# A nanobody interface on an AlpA family phage regulatory protein

A helical tryptophan, accompanied by a leucine and acidic neighbours, distinguishes this site on an AlpA family phage regulatory protein from Bradyrhizobium. All structures and binding effects described here were inferred by computation, and none was observed experimentally.

Target sequence: MLEMDDTRKGPRRMLRIEQVLELVPVGRTTLMRMIERKEFPSGHFISPNKRVWYEDEIELWQGSLPAESRRKKSAQRRAKAGQLR

Starting nanobody: QVQLVESGGGSAQPGGSLRLSCAVSGSDARIWIAGWFRQAPGKQRELVARIRAIDDDTNYADSVKGRFTISRDNGWNTVYLQSNSLKPEDSAVYYCNVLATDSSGNYLGGYWGQGTQVTVSS

Modelled complex:
């Protein structure tokens, strides 16, 4: 394996929302609600209408998902009835 | 600007302990989620431990469970990794990584420290 020791250095990989949703398998509306609730990184705008995330931001956020996230599924199921607003 | 200052690395004997610190500075920055990653030569970076500031919920890589403890101080923007029962395979550069918000909870970004070397003699 050729690991680049400088992966942390240099340009950080940016992801568009479609790529984020591949890594974080929720609906787009759910992701936007999570951002609104400050439960997910809101990302960065590279232009007024283009939101991106650094891949390493997603990595740390994913690593913060504890077993308690499964208990939050019940709360998310209750909220799911309003998901299409 | 947001800056991370890492300290506490160094050399240890097998079975020894080190405490890594990562202080987040910036007039308005607060820790939302913080973690320690490590990377040994020729290996991929791995998440070792992370903590969520809102509830101090923690998670650990299986390789360090029961030996390492992540914590943070009471609102002073510092995260720690207490590394006990150190093994030679724990030798790596350890990086602090922080998702930060301002005092109002608005996301600022994700930030990395420059890394601190931990060396456990074989």
């Amino acid at each position: 394996m050729l690991e680049m020791d400088d992966t942390r250095k240099g340009p950080r990989r940016m992801l568009r929302i479609e790529q984020v949703l591949e890594l974080v398998p929720v609906g787009r509306t759910t992701l936007m609600r999570m951002i609104e609730r400050k439960e997910f990184p809101s990302g960065h705008f590279i232009s007024p209408n283009k939101r991106v995330w650094y891949e390493d931001e997603i990595e740390l956020w994913q690593g913060s998902l504890p077993a308690e996230s499964r208990r939050k599924k019940s709360a998310q199921r209750r909220a799911k009835a309003g998901q299409l607003r | 600007q947001v800056q991370l200052v890492e300290s506490g690395g160094g050399s240890a004997q097998p079975g020894g302990s080190l405490r890594l610190s990562c202080a987040v500075s910036g007039s308005d920055a607060r820790i939302w989620i913080a973690g320690w990653f490590r990377q040994a030569p020729g290996k991929q970076r791995e998440l070792v431990a992370r903590i969520r500031a809102i509830d101090d919920d923690t998670n650990y890589a299986d390789s360090v469970k029961g030996r390492f403890t992540i914590s943070r101080d009471n609102g002073w923007n510092t995260v720690y990794l207490q590394s006990n029962s150190l093994k030679p395979e724990d030798s790596a550069v350890y990086y602090c990584n922080v998702l930060a918000t301002d005092s109002s909870g608005n996301y600022l970004g994700g930030y990395w420290g420059q890394g601190t070397q931990v060396t456990v003699s074989s």

Residues are numbered sequentially along each chain, without an antibody numbering scheme. In the starting model, the nanobody's CDR1 and CDR3 loops lay against the target helix bearing L60 and W61 and the loop around P41, while CDR2 met the end of that helix. Every mutation was made in the nanobody and compared with the working design, the best obtained up to that point.

## CDR3 and its neighbours at the target helix

Y107I and G109R altered a tyrosine that packed on target P41, S42 and E57, hydrogen bonding to the last, and a glycine that grazed target H44 and E57. The variant was predicted to bind worse and was dropped. R109 hydrogen bonded to target G43 and H44, but the pose shifted, I107 made little contact, and binder W32 left target F40, P41 and W61. The new bonds apparently could not replace that aromatic packing.

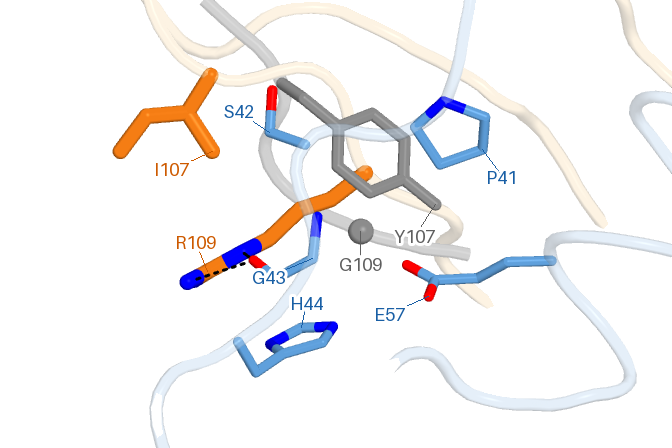
Y107I and G109R near target P41, H44 and E57, with old side chains gray, new ones orange and target residues blue. Dashes in these pictures mark polar contacts in a single prediction; the text goes by what most predictions agree on, which may be fewer bonds.

L99M replaced a leucine resting on target E57, L60 and W61, while L108Q changed one that brushed target H44. With both applied, predicted binding was greatly reduced. No reliable pose emerged; the loss of a compact, branched side chain at the more engaged position, 99, is a plausible cause.

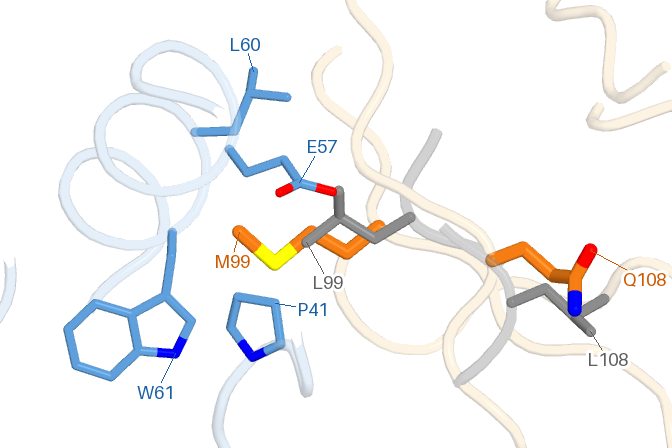
L99M and L108Q with target P41, E57, L60 and W61.

N59T, at a slight contact with target G63, was paired with Y107R, which removed the ring from target P41, S42 and E57. The interface was computed to bind far worse. The complex could not be modelled with confidence, although arginine might have seemed a natural partner for the glutamate.

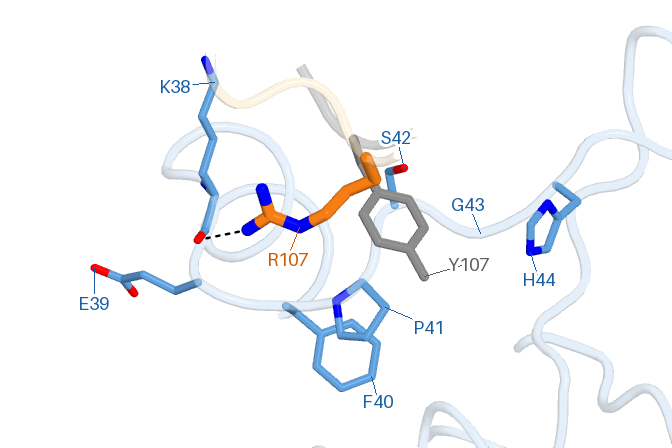
Y107R beside the target loop from K38 to H44.

I33V shortened a side chain lying on target L60, W61 and S64, and L99Y enlarged its neighbour on target L60 and W61. Together they tended to worsen predicted binding severely. The placement became uncertain, suggesting that bulk could not simply be traded between these positions.

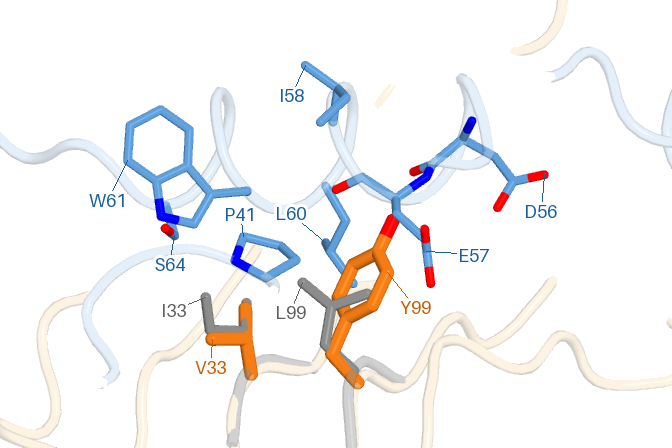
L99Y and I33V overlaid on the earlier pose, near target E57, L60, W61 and S64.

N59L changed the asparagine near target G63, and G110S changed a glycine whose backbone hydrogen bonded to target R12 and E57. This variant was discarded, with far weaker predicted binding. L59 remained marginal, while S110 bonded to target D56 but lost the backbone bond to E57. A side chain here may have disturbed the close approach of the main chain.

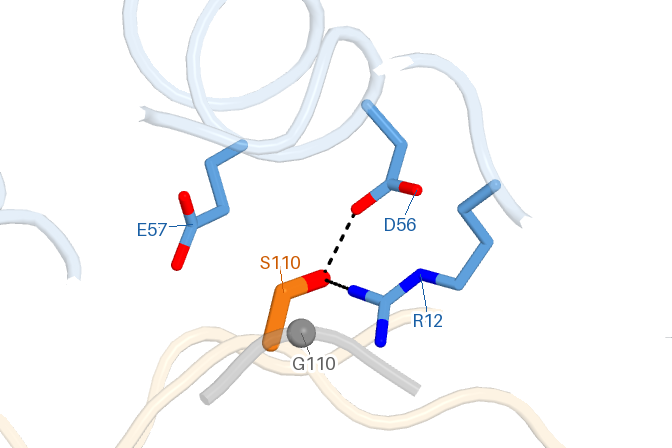
G110S with target R12, D56 and E57.

## The CDR1 and CDR3 contacts along the target loop

W32G removed the indole that covered target E39, F40, P41 and W61, and L108I altered the light contact with target H44. With these mutations, binding was presumably much reduced. The model offered no dependable arrangement, consistent with the removal of a broad nonpolar surface.

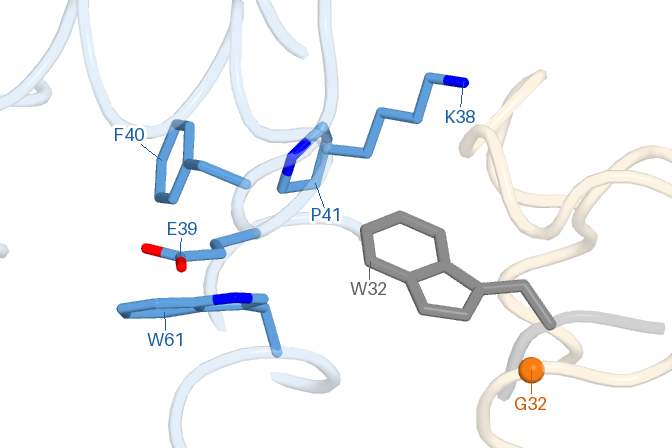
W32G with target K38, E39, F40, P41 and W61.

S104K and Y107K placed lysines where a serine had hydrogen bonded through its backbone to target K38 and the tyrosine had met target P41, S42 and E57. The modelled interface bound far worse. No convincing complex formed; losing the ring and adding positive charge near a target lysine could both have contributed.

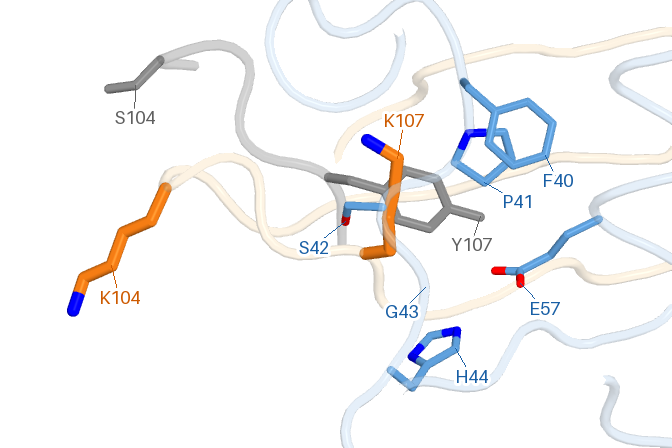
Y107K and S104K near target P41, S42, H44 and E57.

G35T and G109P replaced glycines that only skimmed the target, at L60 and at H44 and E57 respectively. The pair sharply worsened predicted binding. The pose was unresolved, and such slight original contacts explain little, though either glycine may have provided necessary space or backbone freedom.

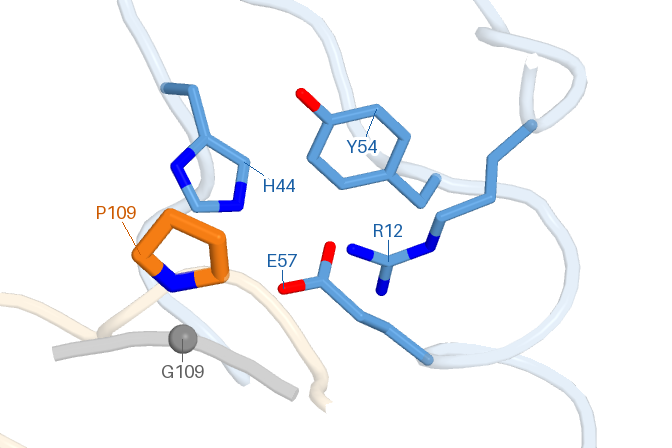
G109P overlaid on the earlier pose, with target R12, H44, Y54 and E57.

## CDR2 at the helix end and CDR3 alongside

R50N shortened an arginine that packed on target G63 and S64 and hydrogen bonded to the G63 backbone; V98M changed a residue at the margin of target L60. The variant was predicted to bind better and became the working design. N50 kept the hydrogen bond and M98 stayed peripheral. Binder N59 now also bonded to target G63, and binder T58 to target R70, although backbone bonds to target R8, R12 and S64 were lost. A shorter residue 50 may have let CDR2 settle closer.

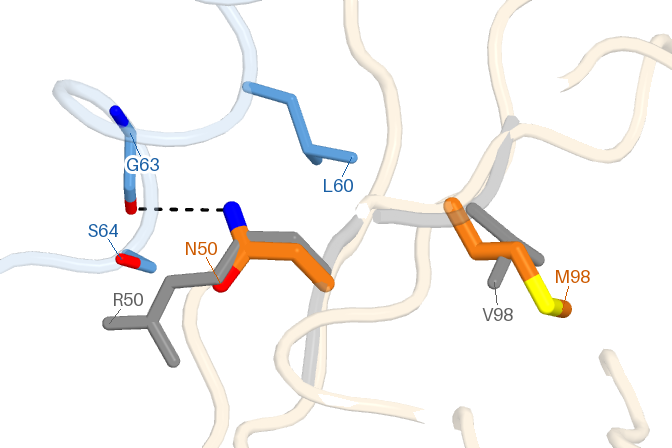
R50N and V98M with target L60, G63 and S64, the old binder overlaid on the new pose.

L99R introduced a charge at the contact with target E57, L60 and W61, while Y107F removed the hydroxyl bonded to target E57. With both present, expected binding fell steeply. No trustworthy pose remained. Arginine against a nonpolar patch was the likelier problem, although the pair could not establish this.

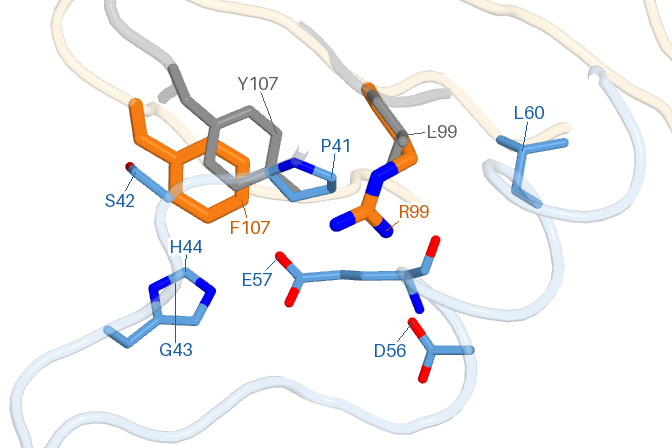
Y107F and L99R overlaid on the earlier pose, near target P41, E57 and L60.

T58Q changed the residue whose backbone bonded to target R70, and Y107K again replaced the ring on target P41, S42 and E57. The resulting interface was predicted to bind far worse. Q58 had no stable contact, and in a shifted pose K107 lay against target K38 and P41, bonding to S42 through its backbone. The lysine formed no salt bridge with target E57 that might have compensated for the ring.

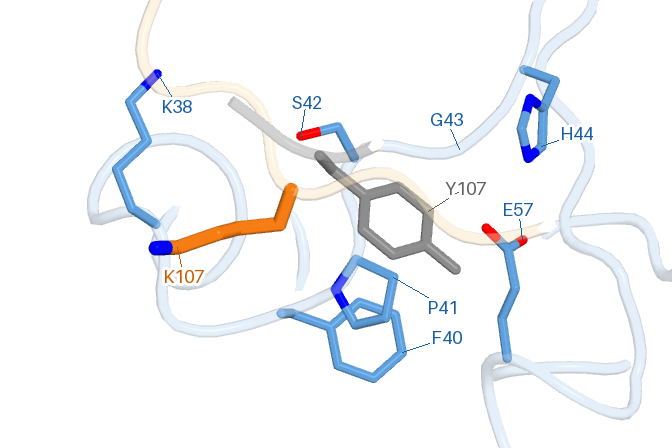
Y107K with target K38, P41, S42 and E57.

D55S and D57H removed two CDR2 aspartates, the first just reaching target S74 and the second forming a salt bridge with target R70. The pair improved predicted binding and was carried forward. S55 made no lasting contact, H57 packed on target P66, and binder R52 gained a hydrogen bond to target S64. The salt bridge and the bonds from binder T58 and N59 to R70 disappeared, so contacts near the helix end seemed more valuable.

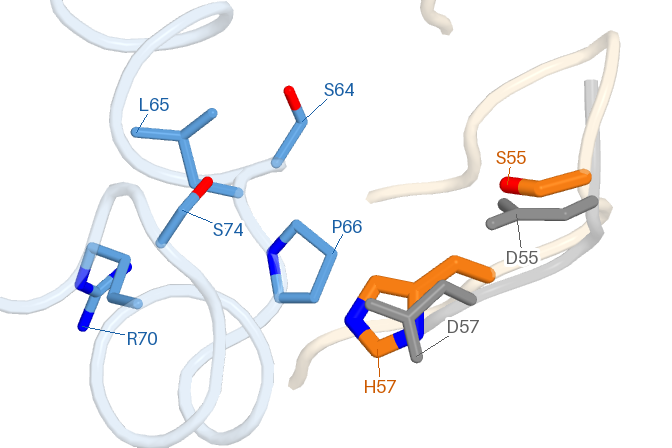
D57H and D55S with target S64, P66, R70 and S74.

N50T altered the contact with target G63 and S64, and Y107F again deleted the hydroxyl directed at target E57. This variant was retained as the working design, being predicted to bind better. T50 preserved the asparagine's contacts, and F107 still packed on target P41, S42 and E57. The tyrosine's hydrogen bond thus appeared dispensable, but the contacts did not explain the gain.

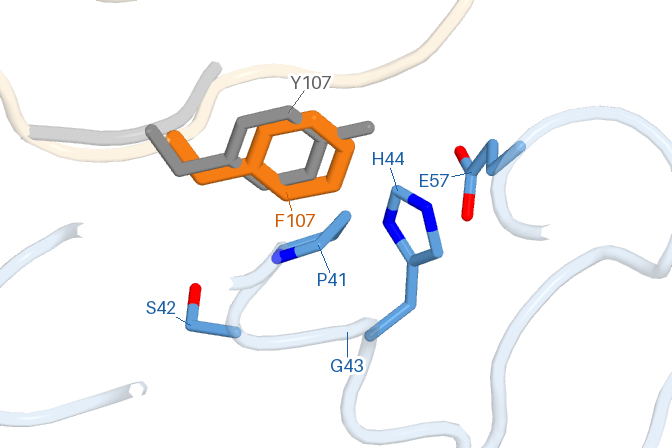
Y107F with target P41, S42, G43, H44 and E57.

## The nonpolar surface around target W61

W32T replaced the indole on target E39, F40, P41 and W61, while F107Y restored the hydroxyl to the ring on target P41, S42 and E57. With these applied, binding was presumably reduced. Y107 regained its bond to target E57, but T32 lost steady contact and binder L99 left target W61. The tryptophan may therefore have supported neighbouring packing as well as its own.

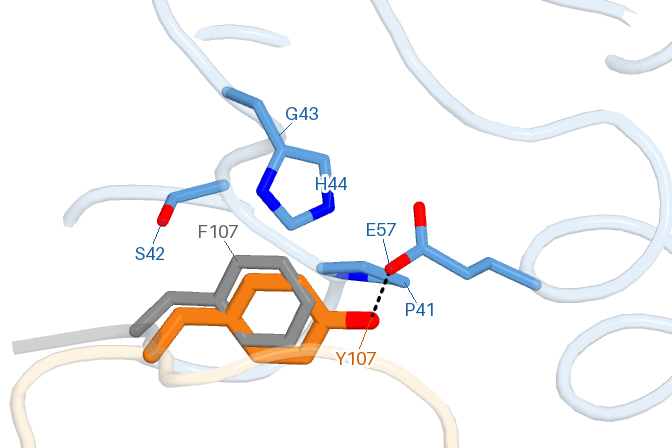
F107Y with target P41, S42, G43 and E57.

I33V trimmed the isoleucine on target L60, W61 and S64, and R52S removed the arginine that packed on and bonded to target S64. The computed interface bound worse. V33 no longer reached target W61, S52 held no persistent contact, and binder N59 lost its bond to the target S64 backbone. Both replacements were probably too short.

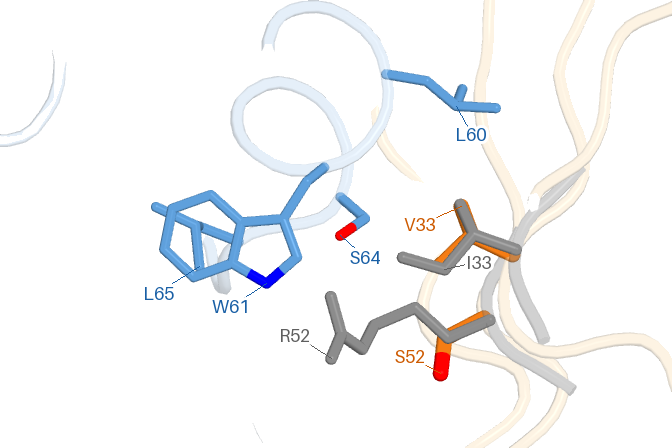
I33V and R52S with target L60, W61, S64 and L65.

I33K and L99R put positive charges at the two aliphatic positions covering target L60 and W61. This combination tended to weaken predicted binding drastically. No credible docking was found, probably because burying charged groups there would strip them of water without adequate compensation.

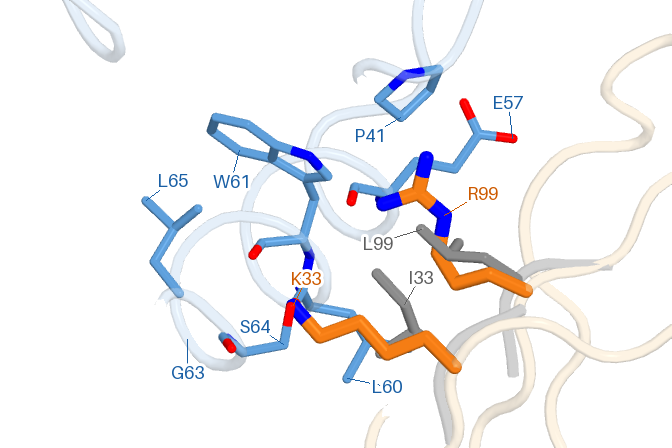
L99R and I33K overlaid on the earlier pose, near target E57, L60, W61 and S64.

W32Y exchanged the aromatic residue on target E39, F40, P41 and W61, and G110Q replaced the glycine whose backbone bonded to target E57. The variant was predicted to bind far worse and was set aside. Y32 bonded to the target E39 backbone but lost the packing. Q110 bonded to target R12, D56 and E57, while binder N97 left target L60. Additional polar contacts again seemed a poor substitute for close fit.

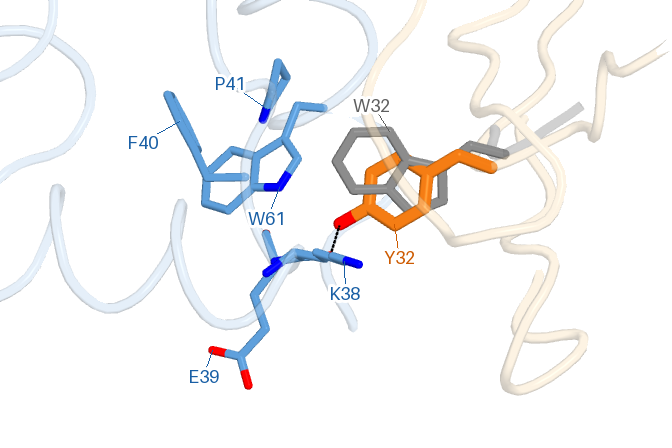
W32Y with target K38, E39, F40, P41 and W61.

L99W enlarged the leucine on target E57, L60 and W61, accompanied by F107Y at the contact with target P41, S42 and E57. With both in place, modelled binding was much reduced. W99 additionally reached target P41 and Y107 bonded to E57, but binder W32 lost target W61 and binder N97 lost target L60. The larger ring may have crowded out its neighbours.

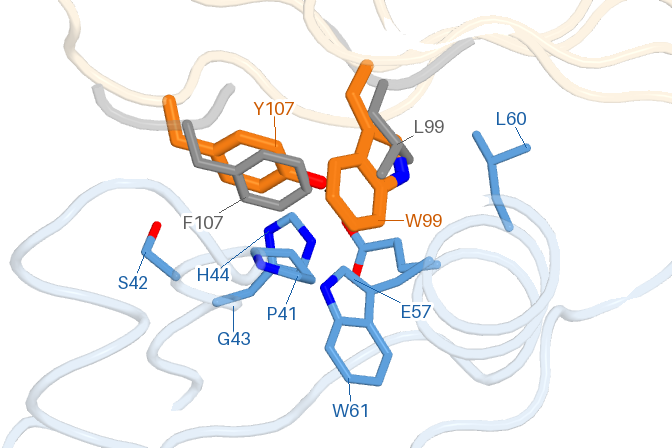
F107Y and L99W with target P41, E57, L60 and W61.

## The complete interface

The best design overall came from the N50T and Y107F step and carried R50T, D55S, D57H, V98M and Y107F relative to the start. Its interface was modelled with confidence, and it was predicted to bind far better than the starting nanobody.

Final sequence: QVQLVESGGGSAQPGGSLRLSCAVSGSDARIWIAGWFRQAPGKQRELVATIRAISDHTNYADSVKGRFTISRDNGWNTVYLQSNSLKPEDSAVYYCNMLATDSSGNFLGGYWGQGTQVTVSS

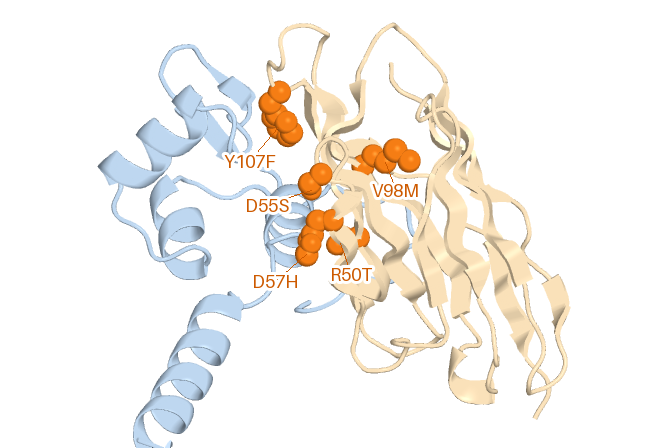
The final complex, with the target pale blue, the binder pale orange and side chains differing from the start as orange spheres.

Because mutations came in pairs, individual preferences remained inferences. The predictions favored covering target P41, L60 and W61 with closely fitting nonpolar side chains: tryptophan at binder position 32, isoleucine at 33, leucine at 99 and an aromatic ring at 107, where phenylalanine sufficed. They also favored glycine at binder 110, with its backbone bonded to target E57.

At the helix end, the predictions favored a small polar residue at binder 50, with binder R52 and N59 hydrogen bonding to target G63 to L65 and binder H57 resting on target P66. The framework salt bridge from binder R45 to target E59 was present in both the starting and final designs, whereas the one to target R70 proved expendable in the models. The predictions weighed against positive charges at binder 33, 99 or 107, extra bulk at 99, replacing the glycines at 35, 109 or 110, and gaining hydrogen bonds at the expense of packing around target W61.